Substitutions in an antibody Fv against a glutaredoxin domain-containing protein

The target is a glutaredoxin domain-containing protein from a viral metagenome, possibly one domain of a longer chain.

Target sequence: MEIPNPAPNEITVYSKSGCINCSKVKKLLKEKHFKFTIVDCDDFILEDKEYFLNFMKIKAGFLCKTFPMVFEDNLFIGGYEETIKYLDKILEFDETF

Starting Fv, numbered sequentially along each chain (H: marks heavy, L: marks light, and target residues have no prefix): VH: EVQLVQSGAEVKKPGDSLKISCKGSGYSFSLPFIGWVRQKPGKGLEWMGIIIAARDSIRYSPSSLGQVSISVDKSISTAYLQWSSLKASDTAMYYCARFDIPPPLQGGSTMRSYWGQGTLVTVSS VL: QSVLTQPPSVSAAPGQKVTISCSGSNSNIGGHRVSWYQQLPETAPKLLIYENNKRQSGIPDRFSGSKSGTSATLGITGLQTGDEADYYCGTRDNSLSARVFGTGTKVTVL

Backbone model:
Amino acid sequence: MEIPNPAPNEITVYSKSGCINCSKVKKLLKEKHFKFTIVDCDDFILEDKEYFLNFMKIKAGFLCKTFPMVFEDNLFIGGYEETIKYLDKILEFDETF
Amino acid sequence: EVQLVQSGAEVKKPGDSLKISCKGSGYSFSLPFIGWVRQKPGKGLEWMGIIIAARDSIRYSPSSLGQVSISVDKSISTAYLQWSSLKASDTAMYYCARFDIPPPLQGGSTMRSYWGQGTLVTVSS
Amino acid sequence: QSVLTQPPSVSAAPGQKVTISCSGSNSNIGGHRVSWYQQLPETAPKLLIYENNKRQSGIPDRFSGSKSGTSATLGITGLQTGDEADYYCGTRDNSLSARVFGTGTKVTVL
């Protein structure tokens, strides 16, 4: 089962079921009118969790076990807290630009 | 490294259409701010507008609204400035600019900006 | 004409300090963050300062910005011949619903 790479020129949210912060990130992106793609990771984790985490380690540049995992193109933004901080910084710059 | 390369100089007549381009390389296009700035001969700088590709958000200055169109083709990392009918008063140097805000985990507390080399547009009868 | 007014020119000897004022109103500088741009002769503009006093990556600390009330100031210490350029302030203006540049200041190194 091939795990999708982060979408080119978009925000990508790697998400799983039962993840409250995944839902919060998706809601924030929608409310702030950002384009994004969702990757549902439930089946990847069920099939081979170790393989999935190693795939994400390669993409993020370090071992990450916490959902959501959010990317801008190929650049790892982080989880929920990092995404909030980043989007707030972008919106603040946009507001003053 | 990030580079913005603009299309070549243009000599046009009033009423002509024109589309000039700003092609970027070495960066993600998803969250950059892309702006257009003009400078009429011997005059200062004037913002024309800005687009945030990740949000499909375009803002025009009052003098540009309804006069030009700003657009982006993400597939080729290119921004455009387009007129349907040029006026002599459109004679100017046109610069594109990109502003990056790096994500926190990518070491980004410092904004970076990049500018194209300019496109001279001359509109004369 | 711009709603942000700058002196047309300032000059000083190498090694000296110059300051460039940018005068606005509550509609612009008074409610918004200020940026500063350098335009060397025959080149594209370059961002120096954003968010009133933050330097862009690669800008030496002899360039500084500040804002007070409805005015902003760019300071250049240790003036060098390579600093001869036009300098513009910029900010958002509520009445115009747009970003504006100041009238521009030519810096001459004597």

Every structure and every change in binding described here is a computed prediction, and none has been measured in an experiment.

Trial 1 makes H:P32A in CDR-H1, and predicted affinity rises over the starting design. Neither proline nor alanine holds a steady contact with the target, and H:I52 loses its contact with D94, so the contacts do not explain the gain. Removing the proline ring may let the loop settle differently. This design becomes the incumbent, the best so far, on which the next trial is built.

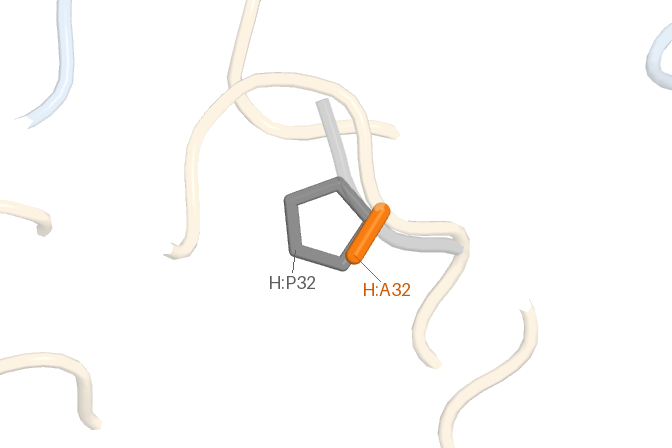
H:P32A, with no target residue near enough to draw; close-ups show the old side chain in gray, the new one in orange and target residues in blue. Throughout, dashed lines are the polar contacts of just the one model drawn; the text follows the consensus of the predictions, so the two can differ.

Trial 2 tries H:S28G, also in CDR-H1, and predicted affinity rises. The serine hydrogen-bonds to E72 and rests against D73, whereas the glycine bonds to E72 through its backbone. A hydrogen bond to N9 passes from the backbone of H:F29 to the framework residue H:S77. Glycine's flexibility may help the loop fit this polar edge. The substitution joins the incumbent.

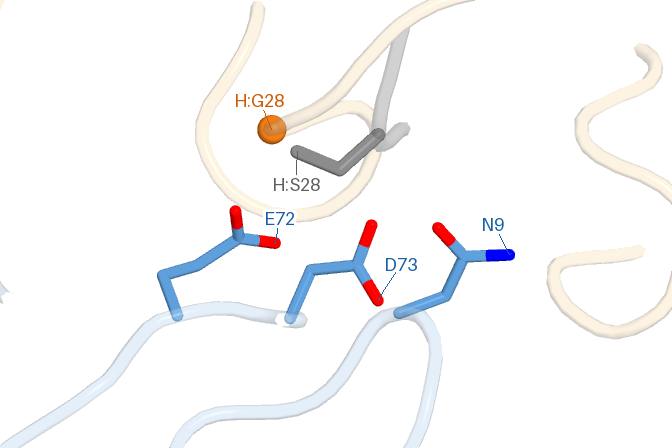
H:S28G with target residues N9, E72 and D73.

In trial 3, H:F33S in CDR-H1 makes predicted affinity fall sharply. The phenylalanine lies against I90, F93, D94 and F97, a largely hydrophobic patch on the target's C-terminal helix and tail. Serine offers only a hydrogen bond to D94, and backbone bonds to E72 and K35 disappear elsewhere. A small polar group probably leaves the patch uncovered. The incumbent stays.

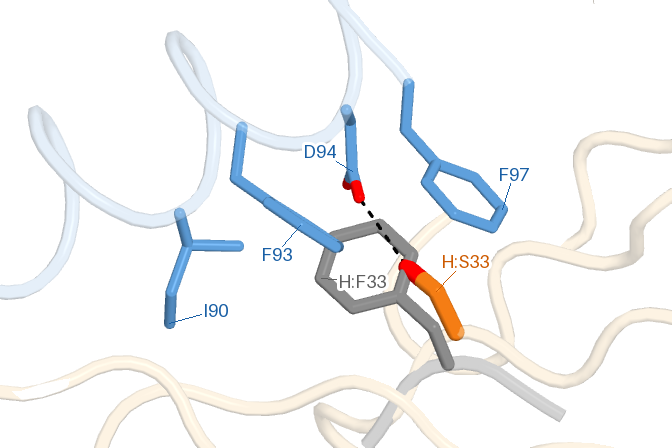
H:F33S with target residues I90, F93, D94 and F97.

Trial 4 pairs H:A54K in CDR-H2 with L:R92K in CDR-L3, and predicted affinity falls a long way. H:A54 shares a backbone-to-backbone hydrogen bond with K35, while its replacement only grazes N9, E10 and E72. L:R92 contacts T96 and F97 and bonds to the F97 backbone, while lysine there turns to salt bridges with D94 and E95. CDR-H1 also loses hydrogen bonds to E72. The new charge pairs apparently cannot make up for the losses, though neither substitution can be blamed alone. Both are dropped.

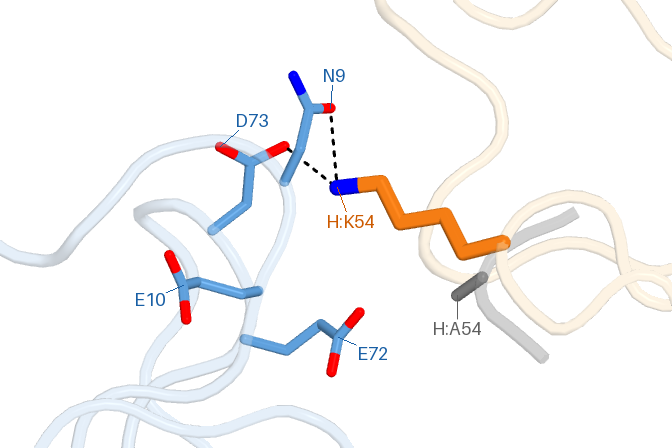
H:A54K, with the old binder laid onto the new pose, and target residues N9, E10, E72 and D73.

Trial 5 combines H:I52L in CDR-H2 with H:S109L in CDR-H3, and predicted affinity rises. Either side chain at H:52 merely brushes I90 and D94. The visible change is at H:109, where a serine that hardly reaches K89 becomes a leucine lying against K85 and Y86. Leucine plausibly suits the tyrosine ring and the hydrocarbon stem of the lysine. L:E51 also gains a salt bridge to K89, although the like-charged L:R33 is now near that lysine too. The credit belongs to the pair, and both are carried forward.

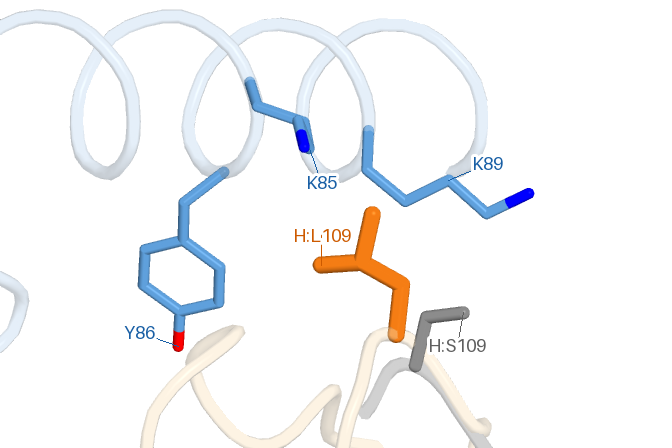
H:S109L with target residues K85, Y86 and K89.

With H:I50V and H:R59K, both in CDR-H2, trial 6 brings a rise in predicted affinity. Valine keeps the isoleucine's contact with F97. Lysine keeps the arginine's salt bridge to D94, its hydrogen bond to the D94 backbone and its contact with F97. Elsewhere, H:K74 gains a salt bridge to E10 and H:I101 meets I90. The smaller side chains may let the interface seat better while preserving its chemistry, but their shares cannot be separated. Both enter the incumbent.

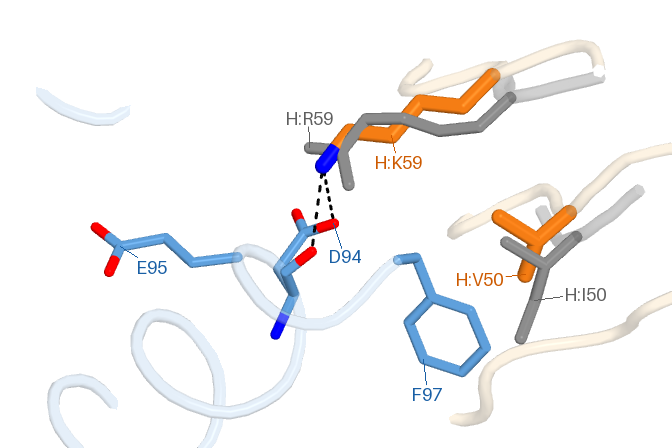
H:R59K and H:I50V with target residues D94, E95 and F97.

Trial 7 introduces H:F33W together with H:Q106L in CDR-H3, and predicted affinity falls. Tryptophan still covers F93 and F97, but trades close packing with I90 and D94 for a hydrogen bond to the I90 backbone. Leucine at H:106 makes only glancing contact with L75, which the glutamine lay against. H:R55 loses its salt bridge to D94, and H:K59 lets go of the D94 backbone and F97, perhaps because the larger ring disturbs its neighbors. Neither substitution is kept.

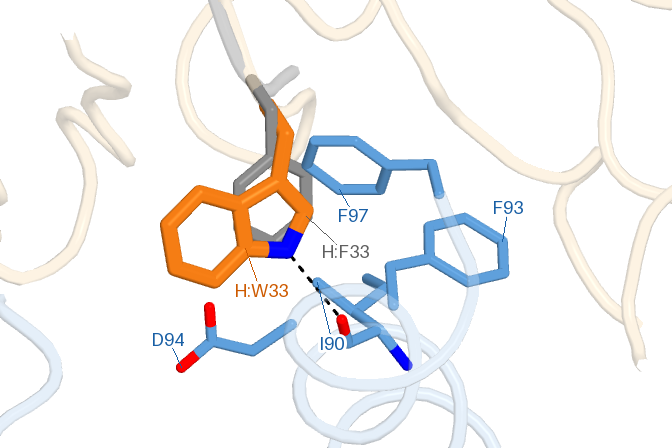
H:F33W with target residues I90, F93, D94 and F97.

Trial 8 places L:E51P in CDR-L2, and predicted affinity is about unchanged. The glutamate's salt bridge to K89 goes, and proline makes no lasting contact. L:Y50 picks up F93 while L:R92 loses its packing with F97. The salt bridge may be worth little, as is common near solvent, or the changes may cancel. The incumbent keeps its glutamate.

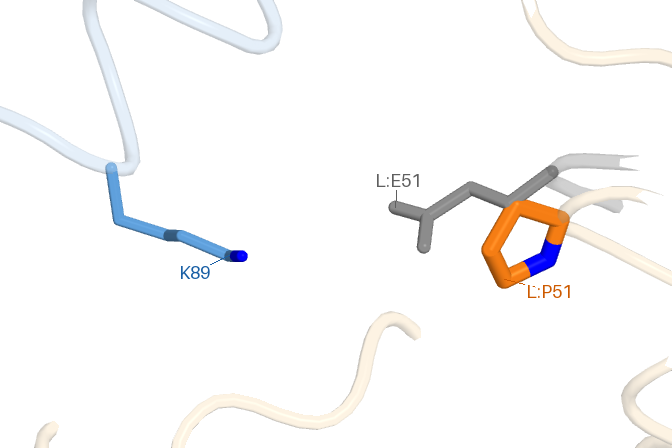
L:E51P with target residue K89.

H:L105V in CDR-H3, the substitution of trial 9, leaves predicted affinity about level. Leucine contacts F76 and E82, and valine reaches both as well as I77. Meanwhile H:L31 slips off Y86 and H:Q106 off L75. Either aliphatic side chain seems adequate here, and the incumbent is retained.

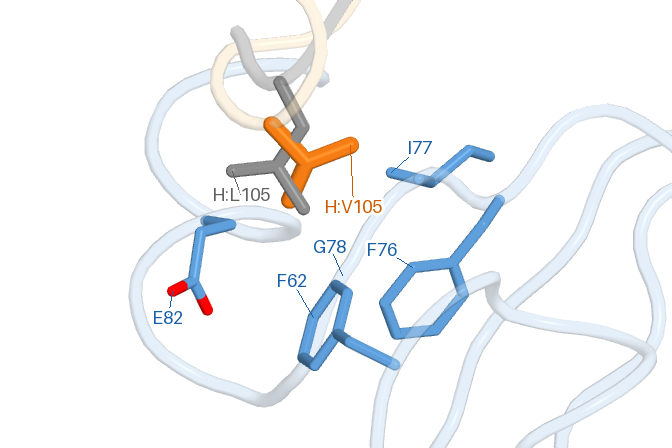
H:L105V with target residues F62, F76, I77, G78 and E82.

Trial 10 joins H:A54T to H:P103R in CDR-H3, and predicted affinity falls steeply. Threonine preserves the backbone bond to K35 and adds contact with F34. The proline sits against L75, I77 and Y86, whereas arginine gives up I77 and adds a hydrogen bond to Y86. H:I101 loses its backbone bond to Y86, and the framework loses links to N9 and E10. A flexible, charged residue may suit this hydrophobic surface less than a rigid proline does, but the threonine could also contribute. The pair is discarded.

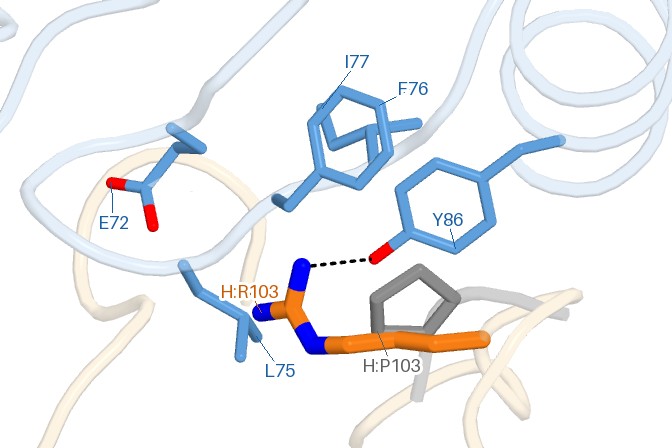
H:P103R with target residues E72, L75, F76, I77 and Y86.

In trial 11 the substitution is H:F33K, and the fall in predicted affinity is large. Lysine touches F93, bonds to its backbone and forms a salt bridge with D94, but abandons I90 and F97. H:R55 loses its own bridge to D94, so the new charge appears to displace an existing partner while covering less hydrophobic surface. The incumbent stands.

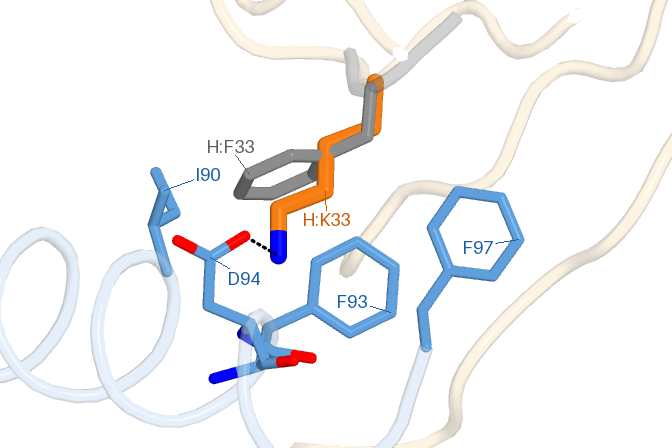
H:F33K with target residues I90, F93, D94 and F97.

Trial 12 tests H:F33W alone, and predicted affinity falls, though less than with serine or lysine. The indole lies against F93 and D94 and bonds to the I90 backbone, but misses F97. H:K59 again loses its bond to the D94 backbone. Tryptophan is therefore enough to cause a decline without H:Q106L, probably because it fits less neatly in these surroundings. It is not adopted.

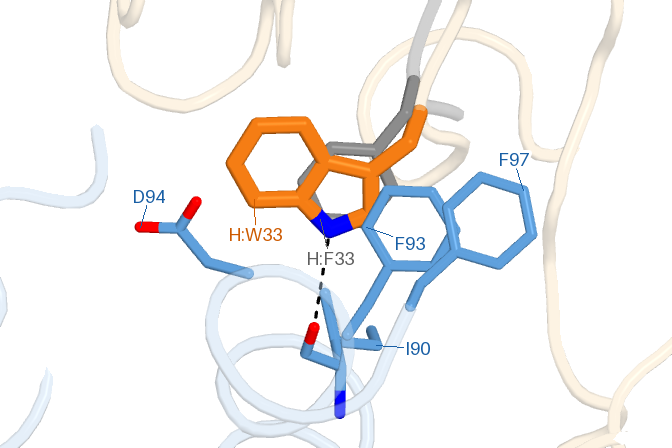
H:F33W with target residues I90, F93, D94 and F97.

Trial 13 makes H:F33I, and predicted affinity falls heavily. Isoleucine keeps F93 and F97 but does not reach I90 or D94, and the framework links to N9 and E10 are lost. Hydrophobicity alone seems insufficient, and spanning the patch likely takes a broad, flat ring. Phenylalanine remains.

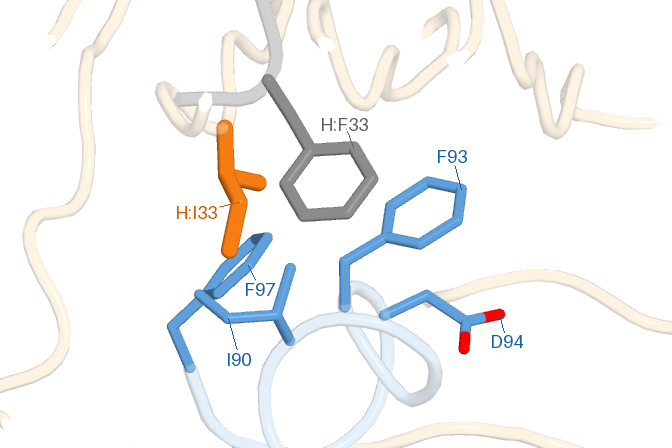
H:F33I with target residues I90, F93, D94 and F97.

Trial 14 couples H:A54P with H:F99Y in CDR-H3, and predicted affinity falls far below the incumbent's. Proline, which has no amide hydrogen and constrains the backbone, loses the bond to K35 and only skims H33, F34 and K35. The salt bridge from H:D56 to K35 also goes. Tyrosine contacts F93 and F97 just as phenylalanine does. The contacts point toward the proline, but a cost from the added hydroxyl cannot be excluded. Both are set aside.

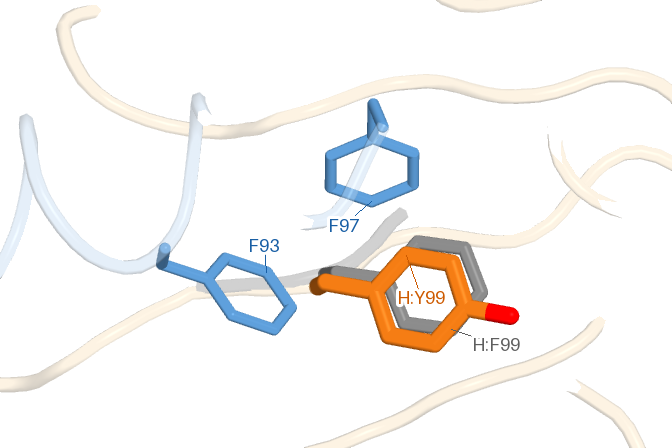
H:F99Y with target residues F93 and F97.

For trial 15, H:Y27K in CDR-H1 and H:S57K in CDR-H2 produce no clear change in predicted affinity. The tyrosine rests on L75, while lysine there scarcely reaches N74 or L75. At H:57, a serine at the fringe of D94 becomes a lysine that forms a salt bridge with it. A loss and a gain may offset each other, or both may be minor. The incumbent is unchanged.

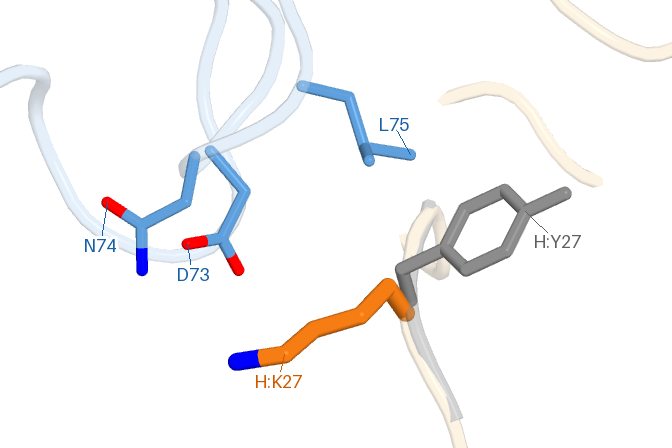
H:Y27K with target residues D73, N74 and L75.

Trial 16 combines H:F33W with L:R99H in CDR-L3, and predicted affinity holds roughly steady. Here tryptophan covers I90, F93, D94 and F97, as phenylalanine does, and adds a hydrogen bond to D94. Histidine keeps the arginine's bond to the T96 backbone but loses the other bond to T96 and the contact with F97. Since tryptophan alone lowers predicted affinity, the shorter light-chain residue may help accommodate it. The pair offers no advance and is not carried forward.

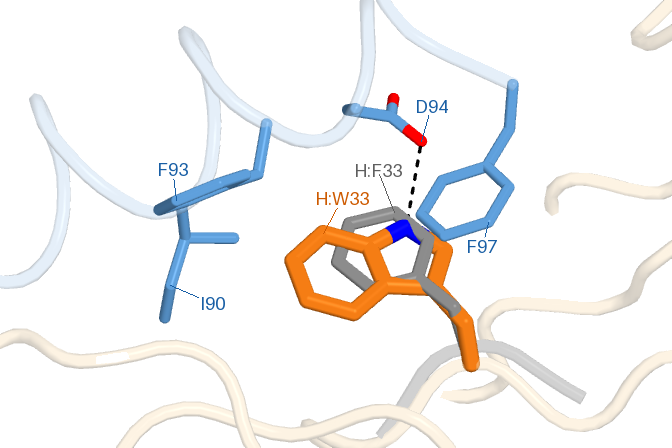
H:F33W with target residues I90, F93, D94 and F97.

The best design overall is the incumbent from trial 6, carrying H:S28G, H:P32A, H:I50V, H:I52L, H:R59K and H:S109L. Its predicted affinity is far above that of the start, and its interface is modelled with confidence.

Final Fv: VH: EVQLVQSGAEVKKPGDSLKISCKGSGYGFSLAFIGWVRQKPGKGLEWMGVILAARDSIKYSPSSLGQVSISVDKSISTAYLQWSSLKASDTAMYYCARFDIPPPLQGGLTMRSYWGQGTLVTVSS VL: QSVLTQPPSVSAAPGQKVTISCSGSNSNIGGHRVSWYQQLPETAPKLLIYENNKRQSGIPDRFSGSKSGTSATLGITGLQTGDEADYYCGTRDNSLSARVFGTGTKVTVL

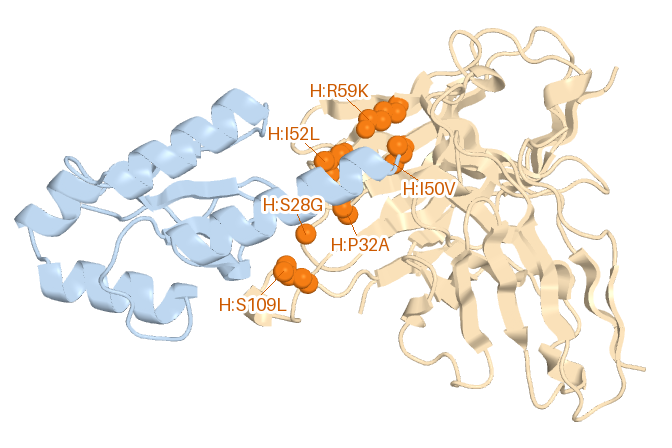
The whole final complex, with the target in pale blue, the binder in pale orange and side chains that differ from the start as orange spheres.

The predictions favor a binder that covers the target's I90, F93 and F97 with an aromatic ring at H:33, preferably phenylalanine, supported by H:V50, H:F99 and H:I101. Around that core, H:R55 and H:K59 supply positive charge for D94, and L:R92 and L:R99 hold T96 and F97. CDR-H3 presents mainly nonpolar side chains to L75, F76, I77 and Y86, with proline at H:103, leucine or valine at H:105 and leucine at H:109. On the other flank, the favored design has H:L31 against I11 and F34, a flexible glycine at H:28 near E72, and alanine at H:54 pairing with the K35 backbone beside the acidic H:D56.

The predictions most clearly disfavor small, charged or aliphatic replacements at H:33. They also suggest caution with H:A54 and H:P103, although those were changed only in pairs. Extra salt bridges to D94 bring no predicted gain in the designs that add them, and the gains come instead from modest substitutions that leave the hydrophobic core covered.